# Reshaping a minibinder against an archaeal GYD domain

An exposed β-sheet poses a mixed chemical problem. Its edge offers backbone groups for hydrogen bonding, while its face sets hydrophobic side chains among charged ones, and a binder must accommodate both. Here the target was a GYD domain-containing protein from Archaea, and the binder had 92 residues. All structures and effects on binding below are computational predictions, not measurements.

Target: MLFVSTIRAMPGKFDETVRMLKHSKIPDGVEIKEFLGLFGKPDAVVVFDARSESLAAEFVSQFGSVAEVSTALAIPVKELKWTR

Starting binder: SGEAKIAFVLEGFTREEAQRLADELDVALRKLMKEKGYDDDDDDKALQILYFPKKKDPEKWLIIIIVRIKDEGDIQDYKDAVPDIIEEVLNQ

Co-folded model of the target and the binder:
Amino acid sequence: MLFVSTIRAMPGKFDETVRMLKHSKIPDGVEIKEFLGLFGKPDAVVVFDARSESLAAEFVSQFGSVAEVSTALAIPVKELKWTR
Amino acid sequence: SGEAKIAFVLEGFTREEAQRLADELDVALRKLMKEKGYDDDDDDKALQILYFPKKKDPEKWLIIIIVRIKDEGDIQDYKDAVPDIIEEVLNQ
Repeated sequence: MLFVSTIRAMPGKFDETVRMLKHSKIPDGVEIKEFLGLFGKPDAVVVFDARSESLAAEFVSQFGSVAEVSTALAIPVKELKWTR
Repeated sequence: SGEAKIAFVLEGFTREEAQRLADELDVALRKLMKEKGYDDDDDDKALQILYFPKKKDPEKWLIIIIVRIKDEGDIQDYKDAVPDIIEEVLNQ
């Protein structure tokens, strides 16, 4: 299952959020596809595979004390096909 | 009865393509969102479009479309409508 999470550091928590992103714990069954700092709106975006919603929640919950995290189930557009 | 979010991930663009297409997708998808009763809020929480280079191939860029759905009963409507709009924008 593919997910996209956006991460926005809480006021006064930017440095702590960056440190946690750099040293994040990745559960078995989670694979990071893209992980990028955007320095604004949002502060970071992560595209990842997880075997379940529960594993996705486990992964992103580690940031919950320092950041607002928004997670969406993602659809790769090639699976939806844009054919002619 | 809940709020839901869904993302659409597009890849295979140059930086210039990703920037232009993100702008065009923003216009087209905001029209869809208005038709479904969403406000044009400056906070822009209902629709977010991001683009950035791929980690392993930075000459190739991703576009990510995140839709905030007020009612999770509407998820299928967005899954049906958004890809058609994406195809229309990308393939003119």

In the starting model, binder strand 1 paired with the target's backbone at L73, I75 and V77. Strands 2 and 3 covered the target's sheet, and helix 2 reached target L80 and W82. Each candidate carried substitutions in the binder and was compared with the parent, the best design up to that point.

## P53G and L62F

P53, in strand 2, grazed target E34 and L36, while L62, in strand 3, packed against target E34. The candidate ranked far worse. No reliable pose emerged, so neither glycine's flexibility nor phenylalanine's bulk could be singled out.

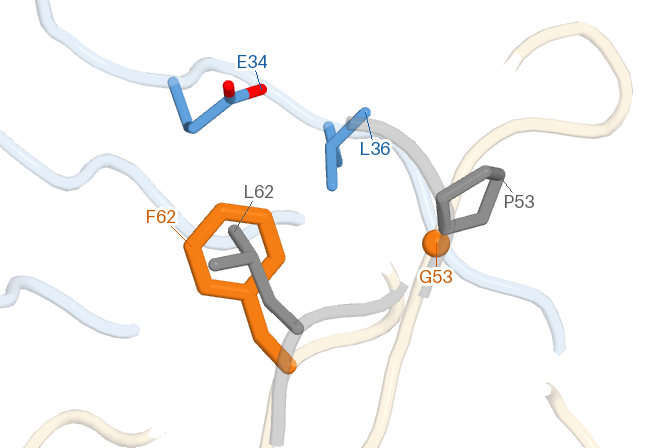
L62F and P53G near target E34 and L36, with old side chains gray, new ones orange and target residues blue. Throughout, dashed lines are the polar contacts of just the one model drawn; a bond that most other predictions lack is treated as absent in the text.

## A7G and K55E

A7 rested on target V4 and A74, and its backbone paired with target L73 and I75. Loop residue K55 made a backbone hydrogen bond to target E34. Together these substitutions ranked much worse. The backbone bonds survived, but glycine lost the packing, E55 brought negative charge beside target E34, and several strand 2 contacts vanished. Either change could have contributed.

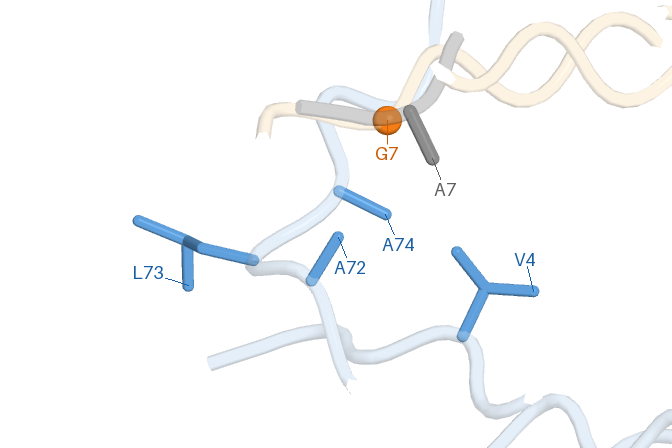
A7G beside target V4, A72, L73 and A74.

## I6K and L62I

I6, in strand 1, brushed target A72 and L73, and L62 lay against target E34. This pair ranked worse. Both new residues made the same contacts as the old, leaving the decline unexplained.

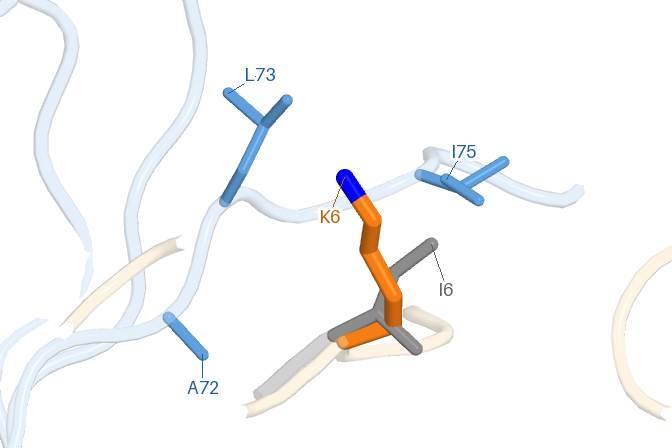
I6K near target A72, L73 and I75.

## K54Y and N91Y

Loop residue K54 had only slight contact with target E34, as did N91, in helix 2, with target W82. The result ranked far below the parent. Y54 packed on target E34 and Y91 on target L80, but binder L50 lost target L38. Added aromatic contact evidently did not guarantee a better fit.

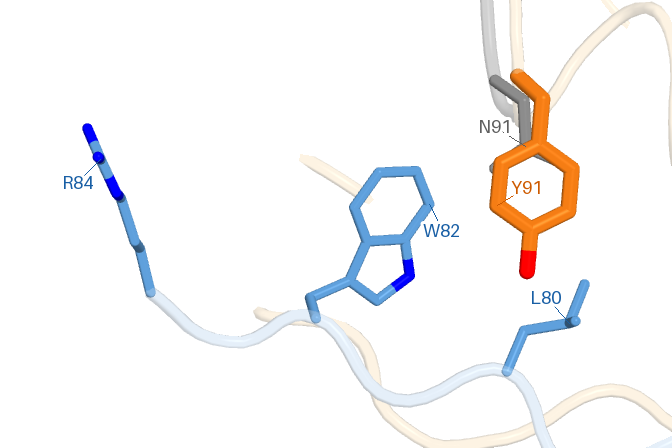
N91Y near target L80, W82 and R84.

## A7Q and E11A

A7 sat against target V4 and A74, while E11, also in strand 1, scarcely reached target K78. The candidate ranked far worse and had no dependable pose. Glutamine may have crowded the strand pairing, though E11A could not be excluded.

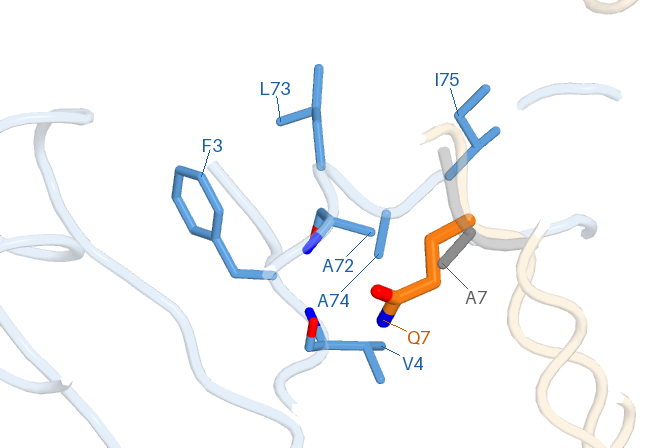
A7Q laid onto the parent's pose, near target V4, L73, A74 and I75.

## F52K and L90P

F52, in strand 2, covered target E34, L36 and V45, and L90, in helix 2, leaned on target W82. The ranking became much worse. K52 reached target L36 and L38 but left E34 and V45, P90 hardly met target W82, and binder K55 lost its hydrogen bond. Charge on a hydrophobic patch and proline in a helix were both plausible liabilities.

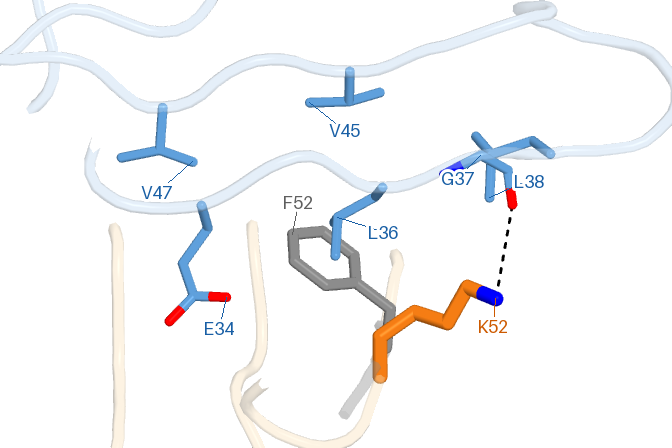
F52K among target E34, L36, L38 and V45.

## K55Q

K55 touched the target through its backbone hydrogen bond to E34. With glutamine there, the candidate ranked better and became the parent. Q55 kept that bond, added one to the backbone of target F35, and packed along target E34, F35 and L36. Binder K5 also paired with target L73. A neutral amide probably suited this strand because it could bond to backbone without bringing charge close.

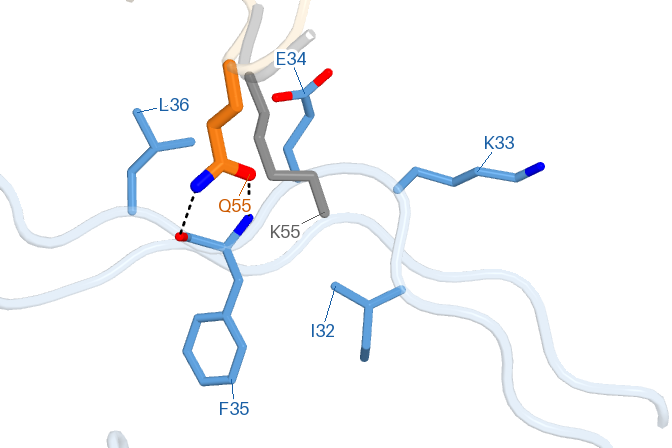
K55Q beside target E34, F35 and L36.

## G12E and I64L

G12, in strand 1, grazed target R84, and I64, in strand 3, packed on target V4. This candidate ranked far worse. E12 gained a backbone hydrogen bond to target R84 and L64 still met target V4, so the contacts offered no explanation.

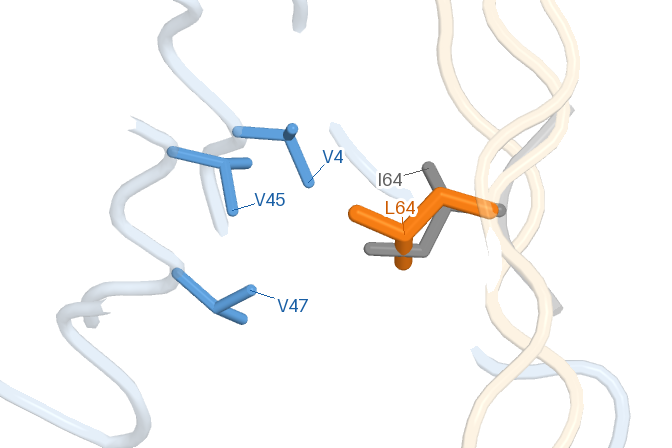
I64L near target V4, V45 and V47.

## F8Y and N91P

F8, in strand 1, lay across target I75 and V77, while N91 hydrogen-bonded to the backbone of target T83. The pair ranked much worse than the parent. Y8 kept only target I75, and P91 made no lasting contact. Binder K5 lost its pairing with target L73, and binder K79 left target I75. Either the added hydroxyl or the proline may have disturbed the fit.

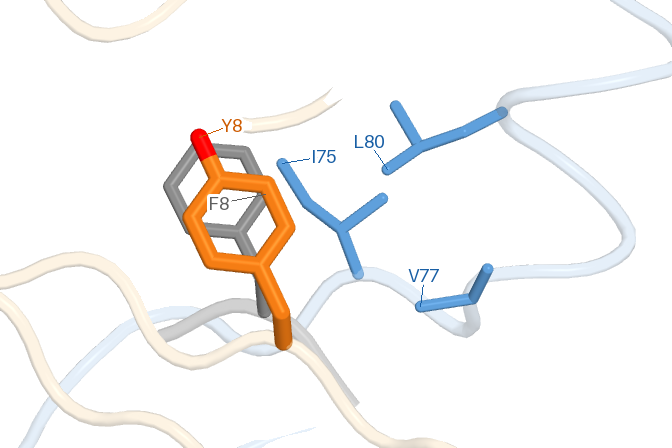
F8Y near target I75, V77 and L80.

## Q48E and L90M

Q48, in strand 2, skimmed target T6 and P42, and L90 packed on target W82. The candidate ranked better, and both substitutions were carried forward. E48 formed a salt bridge with target R8, while M90 maintained the tryptophan contact. Charge pairing was a likely benefit, but neither substitution was tested alone.

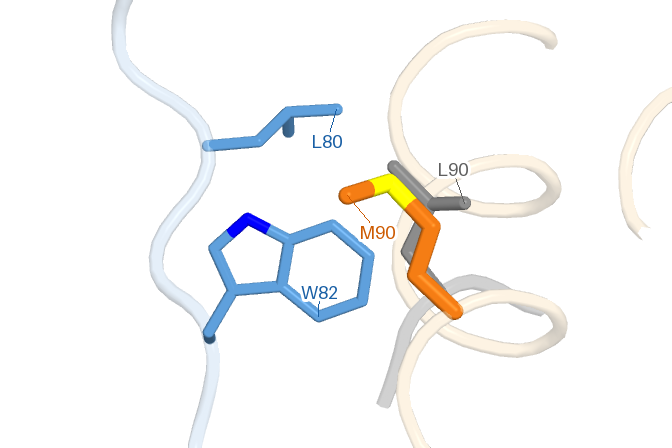
L90M beside target L80 and W82.

## R20Q and I66K

R20, in helix 1, had no stable target contact, and I66, in strand 3, lightly touched target V4, T6 and A72. Ranking better, this candidate became the next parent. Q20 packed on target W82. K66 lay along target T6, S70 and A72 and hydrogen-bonded to S70, while binder D44 gained a salt bridge with target K41. Lysine's long chain and polar tip seemed suited to these small residues, although Q20 may have shared the credit.

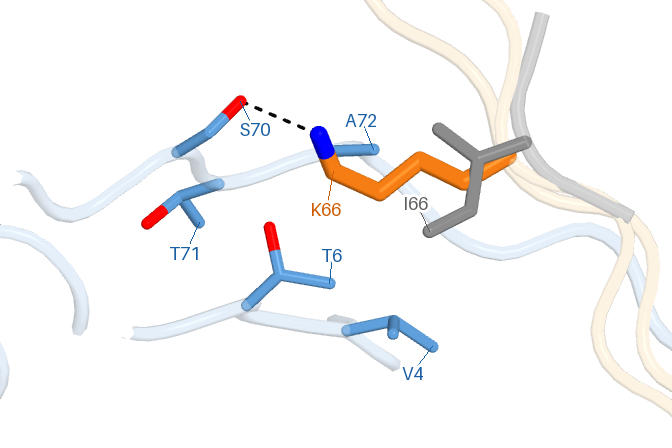
I66K near target T6, S70 and A72.

## A7R

A7 still nestled against target V4 and A74 within the paired strand. Arginine ranked far worse, giving no trustworthy pose. As the only substitution, it implicated this position directly: a long, charged side chain probably had no room.

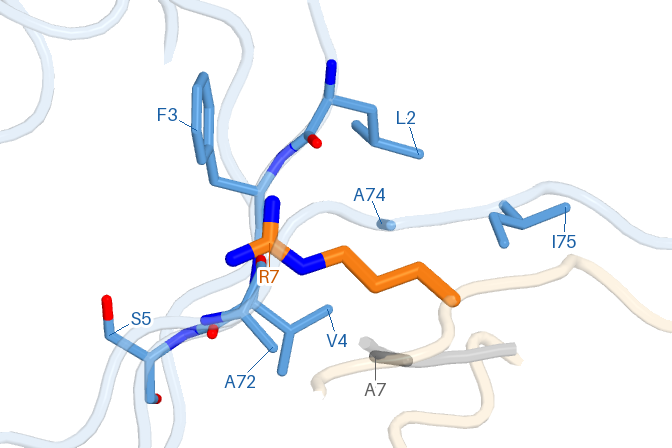
A7R laid onto the parent's pose, near target L2, V4, A74 and I75.

## A7N and D44Y

A7 packed on target V4 and A74, and loop residue D44 formed the salt bridge with target K41. The combination ranked much worse. N7 kept alanine's contacts and added hydrogen bonds to the backbone of target A72 and L73, but binder K5 lost its packing and strand pairing. Y44 made no steady contact. Local crowding, the lost salt bridge or both may have outweighed the new bonds.

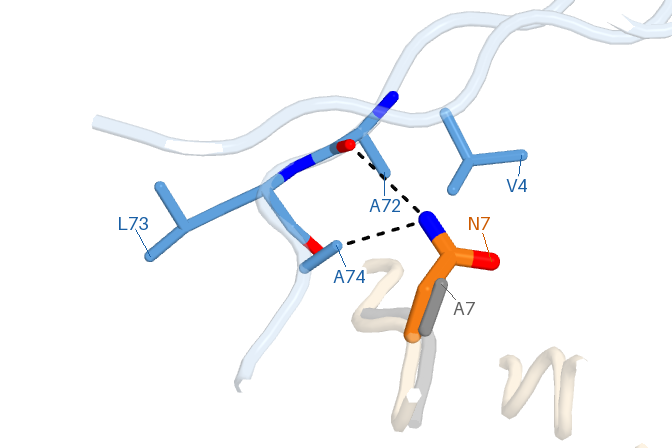
A7N beside target V4, A72, L73 and A74.

## F8S and V9I

F8 covered target I75 and V77, and V9 paired with their backbone. The candidate fell to a far worse rank. S8 barely reached either residue, and I9 packed on target L2 and V4 but lost the pairing. Binder E17, Q20 and L21 all left target W82, suggesting a shift that spread beyond the strand.

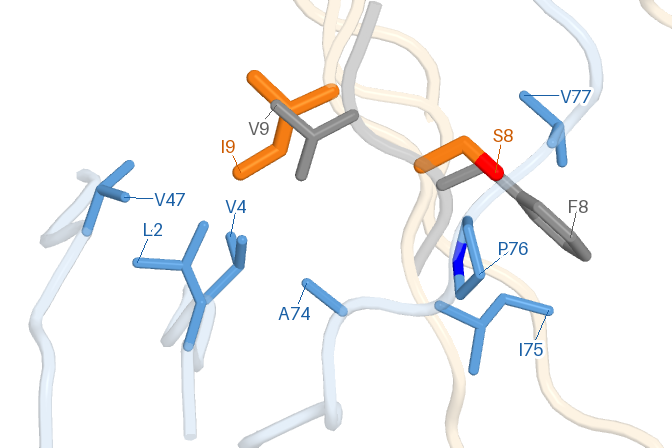
V9I and F8S near target L2, V4, I75 and V77.

## L10Y and K54V

L10, in strand 1, packed on target V77, while K54 grazed target E34. These substitutions ranked worse. V54 remained peripheral and Y10 additionally reached target L80, but binder F8 left target V77 and binder V9 lost its backbone pairing. The larger ring may have pried the strands apart.

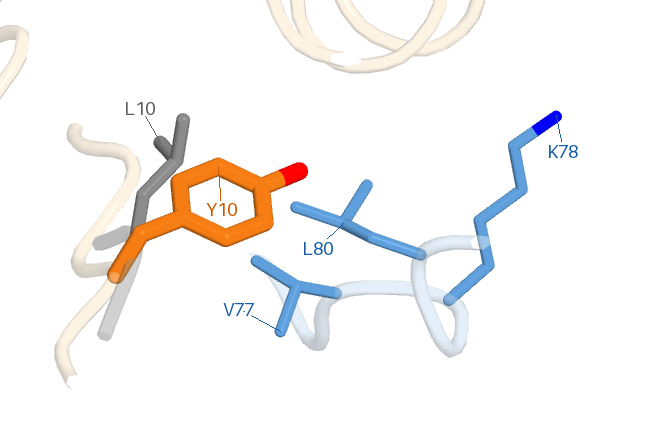
L10Y near target V77, K78 and L80.

## K45I

Loop residue K45 packed against target R8 and formed a salt bridge with target E68. Isoleucine ranked far worse, and the complex could not be placed with confidence. Losing the charge pair was the likely cause, although a branched residue might also have distorted the loop.

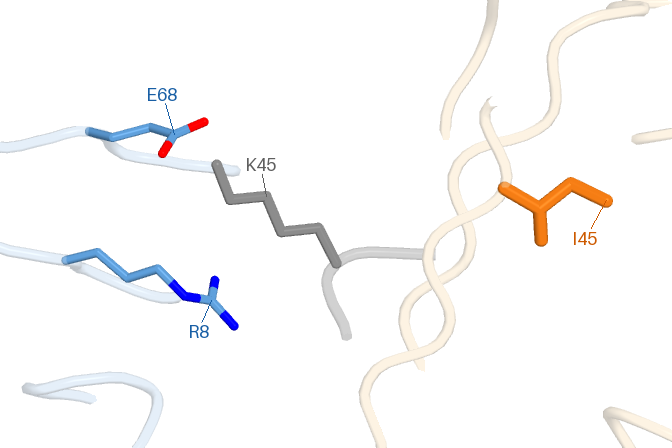
K45I laid onto the parent's pose, near target R8 and E68.

## A7V

A7's methyl group met target V4 and A74. Valine, hydrophobic and only modestly larger, ranked far worse and yielded no reliable pose. With the other variants here, this suggested a space that glycine underfilled and anything larger than alanine crowded.

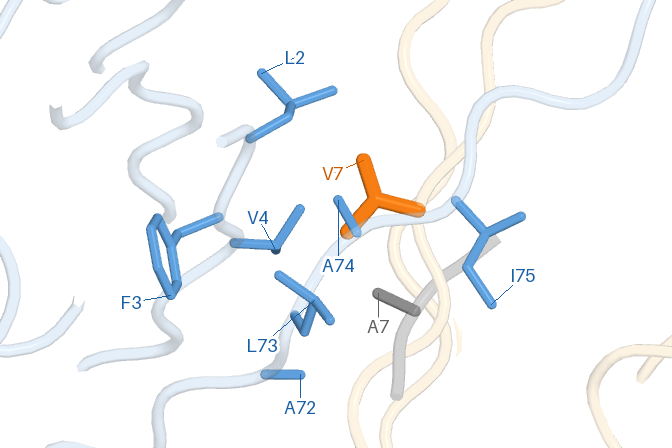
A7V laid onto the parent's pose, near target V4, A72, L73 and A74.

## The final design

The best design combined R20Q, Q48E, K55Q, I66K and L90M. It ranked far better than the start, with a confidently predicted interface.

Final binder: SGEAKIAFVLEGFTREEAQQLADELDVALRKLMKEKGYDDDDDDKALEILYFPKQKDPEKWLIIIKVRIKDEGDIQDYKDAVPDIIEEVMNQ

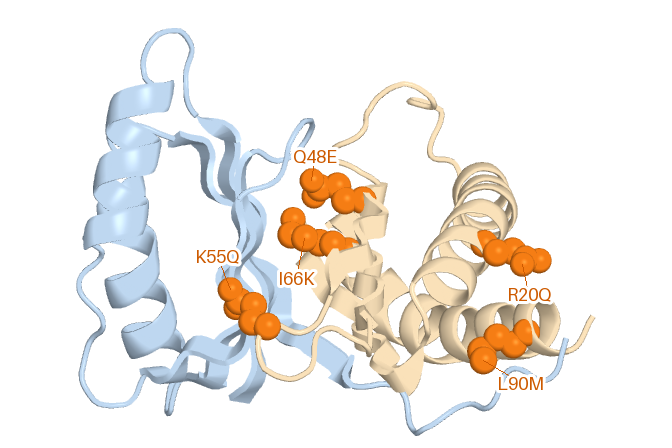
The final complex, with the target pale blue, the binder pale orange and side chains differing from the start as orange spheres.

## What this target wants

The predictions favored intact backbone pairing of binder positions 5, 7 and 9 with target L73, I75 and V77. Alanine was preferred at position 7, with hydrophobic F8 and L10 alongside. Binder L50, F52 and I64 covered the nonpolar sheet face, while Q20, L21 and M90 packed against target W82.

Around this core, the models favored matched polar groups: a neutral amide at binder position 55 for the backbone of target F35, lysine at 66 for target S70, lysine at 45 for target E68, and acids at 44 and 48 for target K41 and R8. Support was clearest at positions 7, 45 and 55, where single substitutions were tested.

The predictions argued against resizing position 7 or removing the charge at 45. More tentatively, they disfavored extra bulk that loosened the strand pairing, proline in helix 2, negative charge beside target E34 and lysine on the patch around target V45.